The target is a plasmid stabilization system protein from Pirellulales.

Its sequence is: MAKVVWSEEALDWMQLIDSYLGEVSPQAAVRTLEGILQQVEMLGDHPRIGGRLPKWDPREVRSKLYGKYQIIYEVDADDGVRVLAVIHGAMDIRRMRF

The starting antibody Fv is: VH: EVKLQESGPGLVAPSQSLSITCTVSGFSLTSHGVNWVRQPPGKGLEWLGMIRSSGRTSYNSALKSRLSISKDNSKSQVFLKMNSLQTDDTARYYCARTSQEFFFGGMDYWGQGTSVTVSS VL: DIELTQSPASLAVSLGQRATISCRASKSLSGLSYLQIFWYQQKPGQPPKLLIYLASKRLSGVPDRFWGSGSGTDFTLNIHPVEEEDAATYYCQHAEFWILTFGAGTKLEIK

Computed backbone of the complex, before any changes:
């Protein structure tokens, strides 16, 4: 079974999303965050379901969409998944560094 | 194998400072945060604070004015300093690793703890 | 800060029966905060051992007779069937982002 881990940066993104959505709708915040968590658990079983982001080659960095969010993650040599960020879909990930 | 080991002074006089070192192996301090937790004899666990992989710190608000947590990534060491000790600071002091599989503070590996007695 | 109230402070349970340990938060938890409940087991002379994370998920190697549940303000740890090796003190812990809080603990004894 592939291991799924979270970077501290990715957790800070989750905190930011929680704070933002919680001000508008606490119920929407819960649903969105649980959905993201569920997607990340699925990545443990299907690490390559997200599209490859070639900018970071040879590092295998991929993106999986969930609603308006992108889950940015890295697949390691043992097919383990490390979540790098959870960003709003309008952001330009090509300018980000991991 | 992930390991954490605390090393402290054992006995400290009241009003003095406590310094404890947590030496880690099997993981990098640039990858995981480390927490400090204490337990007075016969009592429950009390979280003191943590240092994140980034070096940012968080502290128990009731103790914040007396606490300082720092680290040396190259030596794989985390440091706890507590000032103005009183007898009710007598406890076993643990360091514990923040898991990357959990949100915000599940502690998956713990040291054995080091006993600190504050007595004249 | 959130306070956690554990109840009972101690309980004695016969082998093979169910132990239920409660953890109540001082305010209703939602968002990421509601997911950040952890349960630890501590035997005398040992450091705590993480059993349950994210309120209900078992750590690898933890027997399925342990399970967590709850929402809002009320969370529980259940042990069924109780075995002799389960005699220990159990702590709930909450993480409010990067600030952590423990409950006072519940001592489980085997009759």
């Amino acid at each position: 079974m592939a291991k799924v881990v979270w970077s501290e940066e990715a957790l800070d993104w989750m905190q930011l999303i929680d704070s933002y959505l919680g001000e508008v709708s606490p119920q929407a915040a819960v649903r969105t965050l649980e959905g993201i968590l569920q997607q990340v658990e699925m990545l443990g079983d299907h690490p390559r379901i997200g599209g490859r982001l070639p900018k970071w080659d040879p590092r295998e960095v991929r993106s999986k969409l969930y609603g308006k969010y992108q889950i940015i993650y890295e697949v390691d040599a043992d097919d383990g998944v490390r979540v790098l960020a959870v960003i709003h879909g309008a952001m330009d990930i090509r300018r980000m560094r991991f | 194998e992930v390991k954490l080991q605390e090393s402290g002074p054992g006995l400290v006089a009241p009003s003095q400072s406590l310094s404890i070192t947590c030496t880690v192996s099997g993981f990098s301090l640039t990858s995981h945060g480390v927490n400090w937790v204490r337990q007075p004899p016969g009592k429950g666990l009390e979280w003191l604070g943590m240092i994140r992989s980034s070096g940012r710190t968080s502290y128990n608000s009731a103790l914040k004015s007396r606490l300082s947590i720092s680290k040396d990534n190259s030596k794989s060491q985390v440091f706890l300093k507590m000032n103005s000790l009183q007898t009710d600071d007598t406890a076993r002091y643990y360091c514990a690793r923040t898991s990357q599989e959990f949100f915000f503070g599940g502690m998956d590996y713990w040291g054995q703890g080091t006993s600190v007695t504050v007595s004249s | 800060d959130i306070e956690l109230t554990q109840s009972p402070a101690s309980l004695a349970v016969s082998l093979g029966q169910r132990a239920t340990i409660s953890c109540r938060a001082s305010k209703s938890l939602s968002g990421l905060s509601y997911l950040q409940i952890f349960w630890y087991q501590q035997k005398p002379g040992q450091p705590p051992k993480l059993l349950i994370y994210l309120a209900s998920k078992r750590l690898s190697g933890v027997p399925d007779r342990f399970w967590g549940s709850g929402s809002g303000t009320d969370f529980t740890l259940n042990i069924h069937p109780v075995e002799e090796e389960d005699a220990a003190t159990y702590y709930c812990q909450h993480a409010e982002f990067w600030i952590l809080t423990f409950g006072a603990g519940t001592k489980l004894e085997i009759k």

Every structure and binding effect here is a model's prediction, presumably a sensible guess, but never a measurement.

Round one makes the mutations H:H32Y, H:F104G and H:G105F (H: and L: mark the heavy and light chains, each numbered sequentially; target residues have no prefix). Of these CDR-H1 and CDR-H3 residues, only H:F104 has a steady contact, against L11. The variant is superior by the score and becomes the parent sequence. H:Y32 grazes E8, while H:F105 lies against both L11 and Q15. Moving the ring along by one position may cover this helix better, though no mutation is tested alone.

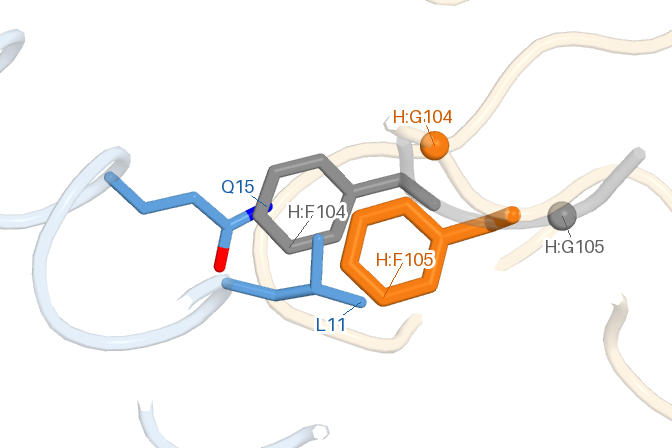
H:F104G and H:G105F near L11 and Q15, with old side chains gray, new ones orange and target residues blue. Here and below, any dashes link polar atoms that lie close in one sampled model; some don't hold up in repeat predictions, and the text doesn't count them.

Round two tries H:Y32N and H:R52Y. H:Y32 only brushes E8, whereas H:R52, in CDR-H2, rests on E8 and forms a salt bridge with D12. The pair is predicted to be deleterious. H:N32 still brushes E8 and H:Y52 still packs there, but the salt bridge is gone. A neutral ring probably suits this acidic patch less than arginine does.

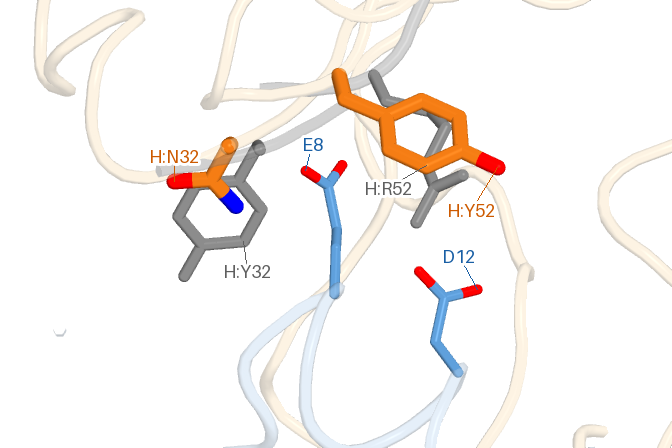
H:R52Y and H:Y32N beside E8 and D12.

Next come H:G33H and L:F97T. The backbone of H:G33 hydrogen-bonds to E8, and L:F97, in CDR-L3, leans on Q15. By the score, this variant is inferior. Both contacts fade, and H:R52, H:S53 and H:Q100 lose polar links to D12, E8 and W6, respectively. Histidine may be too bulky so close to E8.

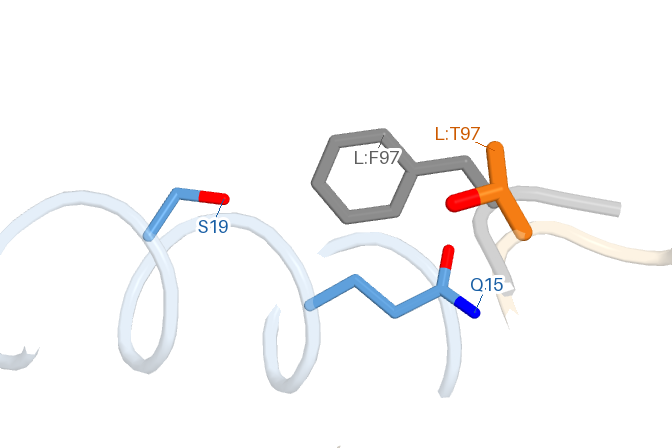
L:F97T near Q15 and S19.

Round four returns to H:G33, with its backbone bond to E8, and makes H:G33A along with H:S54R, at a serine that just reaches E8. The combination is predicted to be beneficial, and both mutations carry forward. The small alanine preserves the backbone bond, and H:R54 forms a salt bridge with E9. Pairing another of the helix's acids with a positive charge is the likely gain.

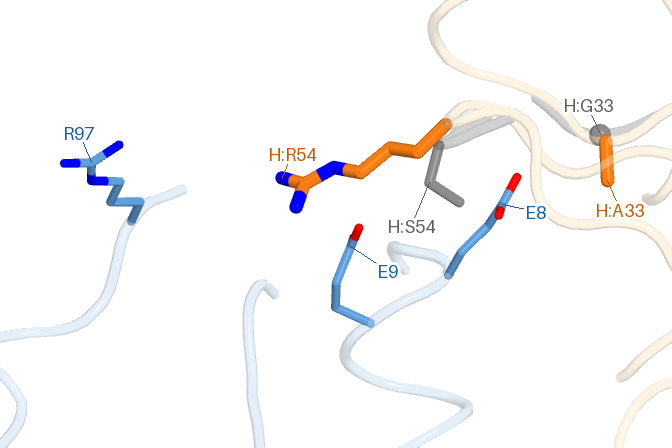
H:G33A and H:S54R with E8 and E9.

Round five combines H:E101S, H:F102P and L:L32T. H:E101 forms a salt bridge with K3, and H:F102 grazes W6. L:L32, in CDR-L1, nestles against M14, Q15, D18 and L33, with a backbone hydrogen bond to D18. The result is far inferior by the score, and the model cannot place the antibody reliably. Shrinking that well-packed leucine is a plausible cause, but the other mutations may contribute.

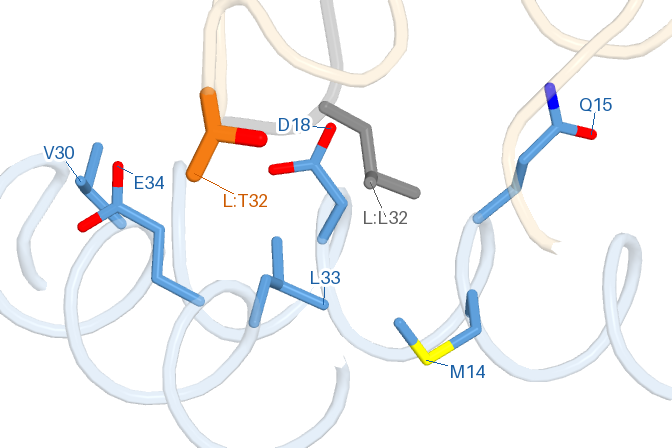
L:L32T, laid onto the parent's pose, near M14, Q15, D18 and L33.

In round six, H:F102P returns with L:A55I and L:F97G. The phenylalanines touch W6 lightly and Q15 more fully, respectively, while L:A55 has no steady partner. The set is predicted to be neutral, so the parent sequence stays. H:P102 and L:I55 make no lasting contact, L:G97 skims Q15, and the K3 salt bridge lapses. Both rings seem dispensable, and proline alone is unlikely to explain round five.

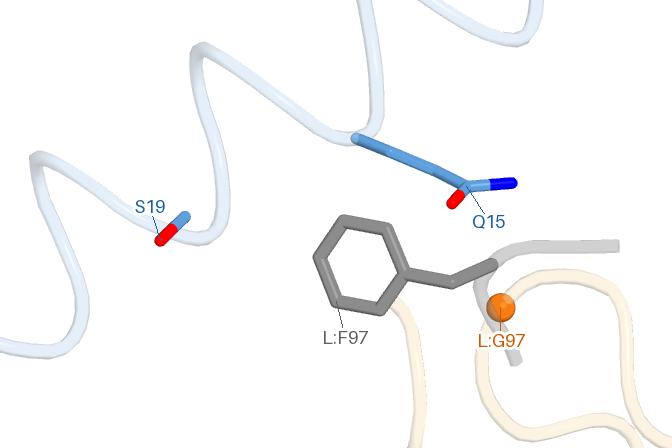
L:F97G beside Q15 and S19.

Round seven introduces H:R54G, H:E101Y and H:F105R, at residues that pair with E9, pair with K3, and cover L11 and Q15, respectively. The prediction is that they are deleterious together. H:G54 loses contact, H:Y101 shifts to V5, and H:R105 keeps only L11. Giving up two charge pairs while setting a charge against leucine probably accounts for the decline.

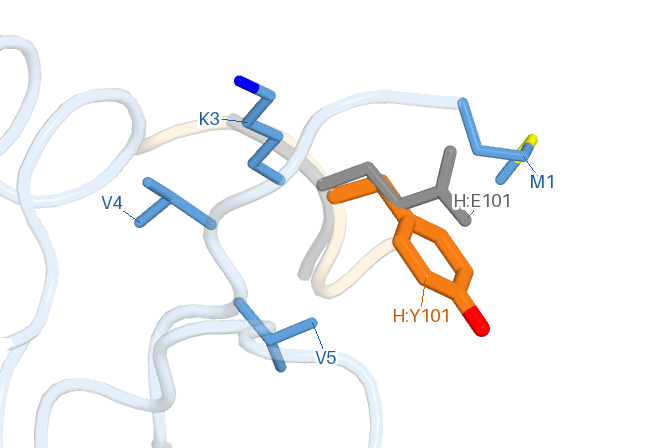
H:E101Y near K3, V4 and V5.

Round eight tests L:S33G, at the edge of D18, and L:F97H, where the ring meets Q15. The variant is about level with the parent sequence by the score and is not kept. L:G33 still grazes D18, and L:H97 makes a backbone hydrogen bond to Q15. Neither side chain appears essential.

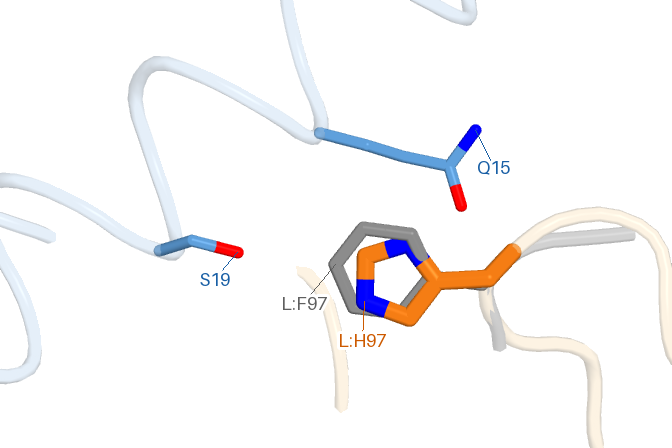
L:F97H with Q15 and S19.

Round nine brings H:S31Q, H:F103E and L:Y34D. H:S31 lightly touches E8, H:F103 sits among W6, L11, M14 and L37, and L:Y34 lies on V30 and hydrogen-bonds to E34. These mutations are predicted to be strongly deleterious, and no dependable pose emerges. A carboxylate in that hydrophobic cluster would be costly to desolvate, and another beside E34 would invite repulsion. Either could be responsible.

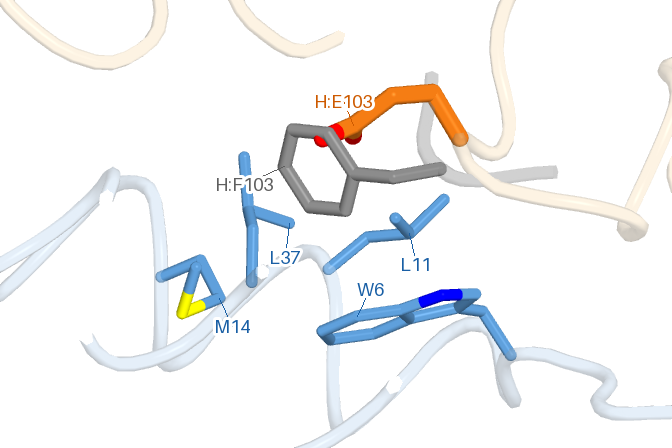
H:F103E, overlaid on the parent's pose, among W6, L11, M14 and L37.

In round ten the mutations are H:Y32K, at the fringe of E8, and L:G31D, at a glycine that skims D18, V30 and L33. The score puts this variant far below the parent sequence. H:K32 finds no steady partner and L:D31 presses on V30, while H:A33 loses its bond to E8 and L:L32 leaves M14. There may be little room at L:31, especially for an acid near D18.

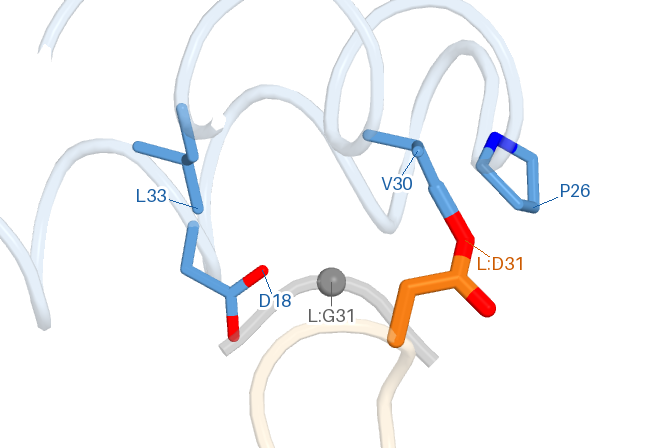
L:G31D near D18, P26, V30 and L33.

Round eleven makes H:R52P, H:R54W and L:F97L. Between them, the arginines form salt bridges with E8, E9 and D12, and L:F97 rests on Q15. A strongly deleterious effect is predicted. H:W54 packs against E8 and D12 and hydrogen-bonds to E8, but H:P52 and L:L97 make only glancing contacts. The added packing apparently cannot replace the lost charges, and proline may also distort CDR-H2.

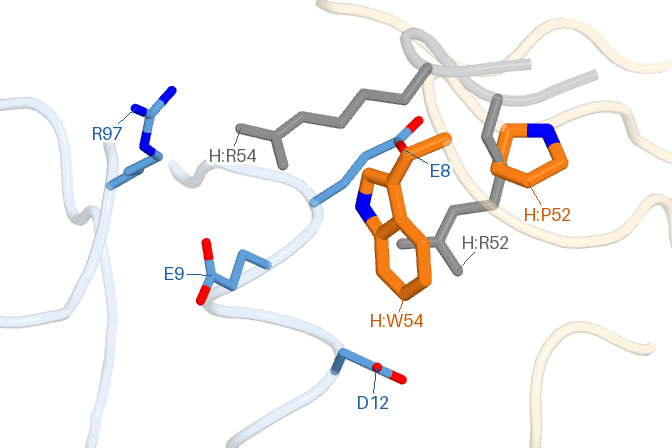
H:R54W and H:R52P with E8, E9 and D12.

Round twelve joins H:S58Y and H:T98L, neither at a contacting residue, to H:F102P, where the ring grazes W6. This variant is superior by the score and becomes the parent sequence. None of the new residues touches the target steadily. H:R52 gains a hydrogen bond to the E8 backbone, while the salt bridges from H:E101 to K3 and L:K57 to E41 disappear. The contacts do not explain the gain, which might come from loop shape.

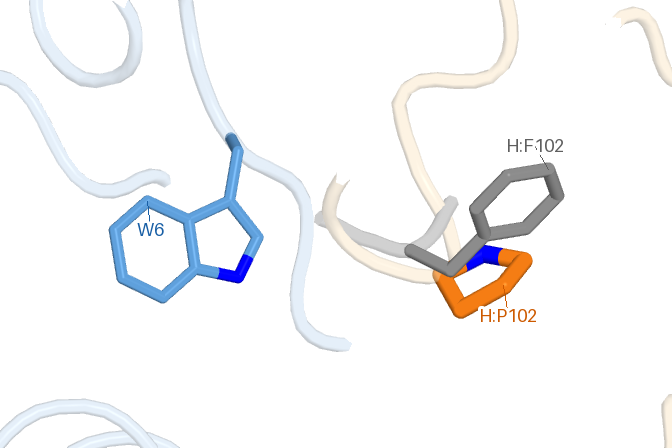
H:F102P beside W6.

Round thirteen tries H:F105L, L:S30R and L:F97N. H:F105 covers L11 and Q15, L:S30 brushes D18 and P26, and L:F97 lies against Q15. The set is predicted to be neutral and is left behind. H:L105 and L:N97 touch their partners more lightly, while L:R30 settles on P26. Small losses and gains may cancel.

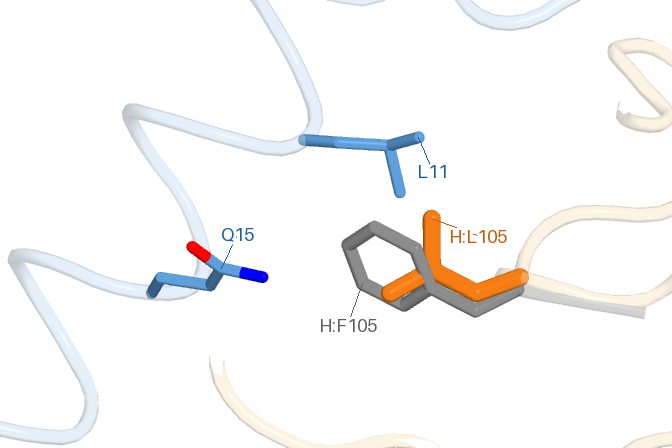
H:F105L near L11 and Q15.

Round fourteen applies H:Q100L, L:G31Y and L:W98Y. H:Q100 packs against W6 and bonds with it backbone to backbone, and L:G31 skims the surface around V30. L:W98 covers E8, L11 and D12 and hydrogen-bonds to D12 and Q15. By the score, the variant is far inferior. H:L100 keeps the backbone bond and L:Y31 presses on V30, L33 and E34, but L:Y98 only grazes the target. Losing the indole's broad face and hydrogen bonds is a likely cost, and L:31 may again be crowded.

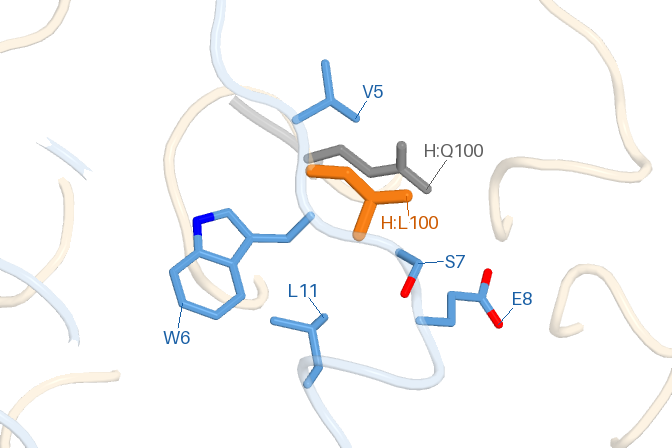
H:Q100L with V5, W6 and E8.

Round fifteen consists of H:A33G, H:S53K and L:S30D. H:A33 hydrogen-bonds to E8 through its backbone, H:S53 does so through backbone and side chain, and L:S30 brushes D18 and P26. The mutations are predicted to be strongly deleterious, leaving the pose uncertain. Glycine at H:33 was tolerated earlier, so suspicion falls on lysine disrupting the serine's close fit to E8, or on aspartate repelling D18.

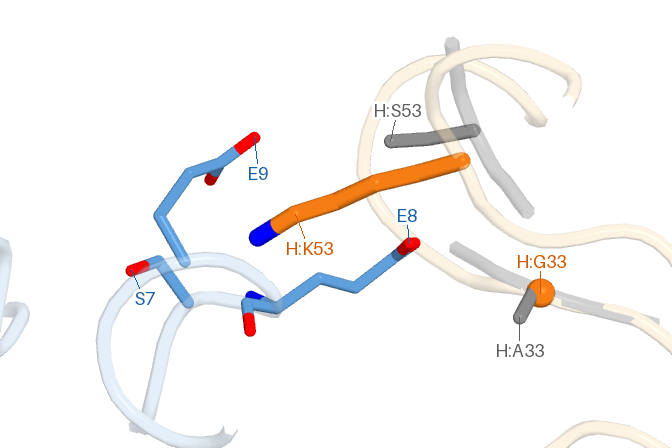
H:S53K and H:A33G, placed on the parent's pose, near S7, E8 and E9.

In round sixteen, L:E96D and L:F97G alter a residue that grazes Q15 and one that packs on it. The pair is predicted to be beneficial and enters the parent sequence. L:D96 has no steady contact and L:G97 skims Q15. Elsewhere, H:Q100 and H:E101 settle on V5 and the K3 salt bridge returns, though a few contacts are lost, including H:F103 with M14. Trimming CDR-L3 may let the antibody reseat, but L:F97G was part of a neutral set earlier and cannot take the credit alone.

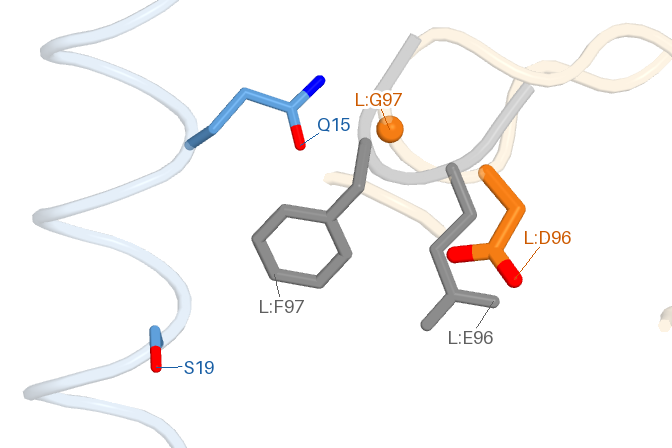
L:F97G and L:E96D near Q15 and S19.

Round seventeen makes H:E101L, H:G104S and H:F105L. H:E101 rests on K3 and V5 and pairs with the lysine's charge, H:G104 grazes L11, and H:F105 covers L11 and Q15. The variant is inferior by the score. H:L101 loses contact, H:S104 still grazes L11, and H:L105 keeps only L11. Nearby, H:Q100 and H:P102 lose contacts with W6. Since H:F105L was tolerated before, a looser hold on the target's first strand is the likelier cause.

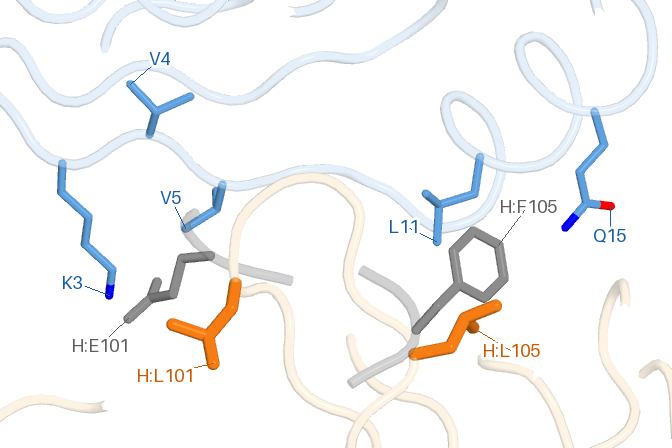
H:E101L and H:F105L with K3, V5, L11 and Q15.

The best design is therefore that of round sixteen, far superior to the start by the score and with a confidently predicted interface. It carries H:H32Y, H:G33A, H:S54R, H:S58Y, H:T98L, H:F102P, H:F104G, H:G105F, L:E96D and L:F97G.

Its sequence is: VH: EVKLQESGPGLVAPSQSLSITCTVSGFSLTSYAVNWVRQPPGKGLEWLGMIRSRGRTYYNSALKSRLSISKDNSKSQVFLKMNSLQTDDTARYYCARLSQEPFGFGMDYWGQGTSVTVSS VL: DIELTQSPASLAVSLGQRATISCRASKSLSGLSYLQIFWYQQKPGQPPKLLIYLASKRLSGVPDRFWGSGSGTDFTLNIHPVEEEDAATYYCQHADGWILTFGAGTKLEIK

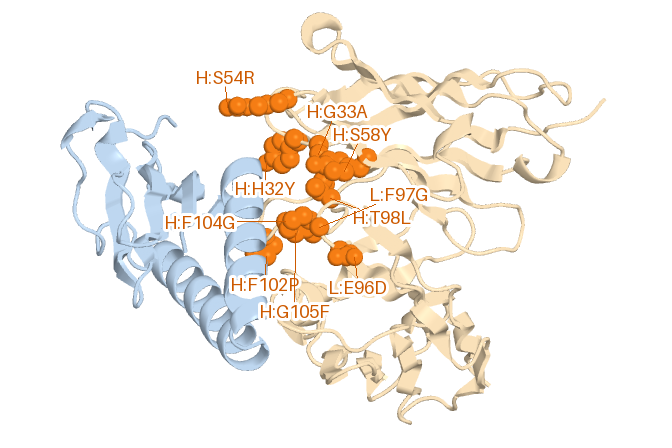
The final complex, with the target pale blue, the binder pale orange and side chains that differ from the start as orange spheres.

So what does this target want? For the acidic patch of E8, E9 and D12, the predictions favor arginines at H:52 and H:54, small hydrogen-bonding residues at H:33 and H:53, and tryptophan at L:98. For the largely hydrophobic surface of W6, L11, M14, V30 and L37, they favor phenylalanine at H:103, a nonpolar side chain at H:105, leucine at L:32 and tyrosine at L:34. Along the first strand, they favor a backbone bond from H:100 to W6 and glutamate at H:101, near K3 and V5, although its salt bridge comes and goes. L:97 tolerates varied side chains.

The predictions argue against removing the CDR-H2 arginines, putting charges on the hydrophobic surface, placing acids near D18 or E34, and adding bulk at H:33, H:53 or L:31. Because the mutations came in groups, each single-position preference remains an inference.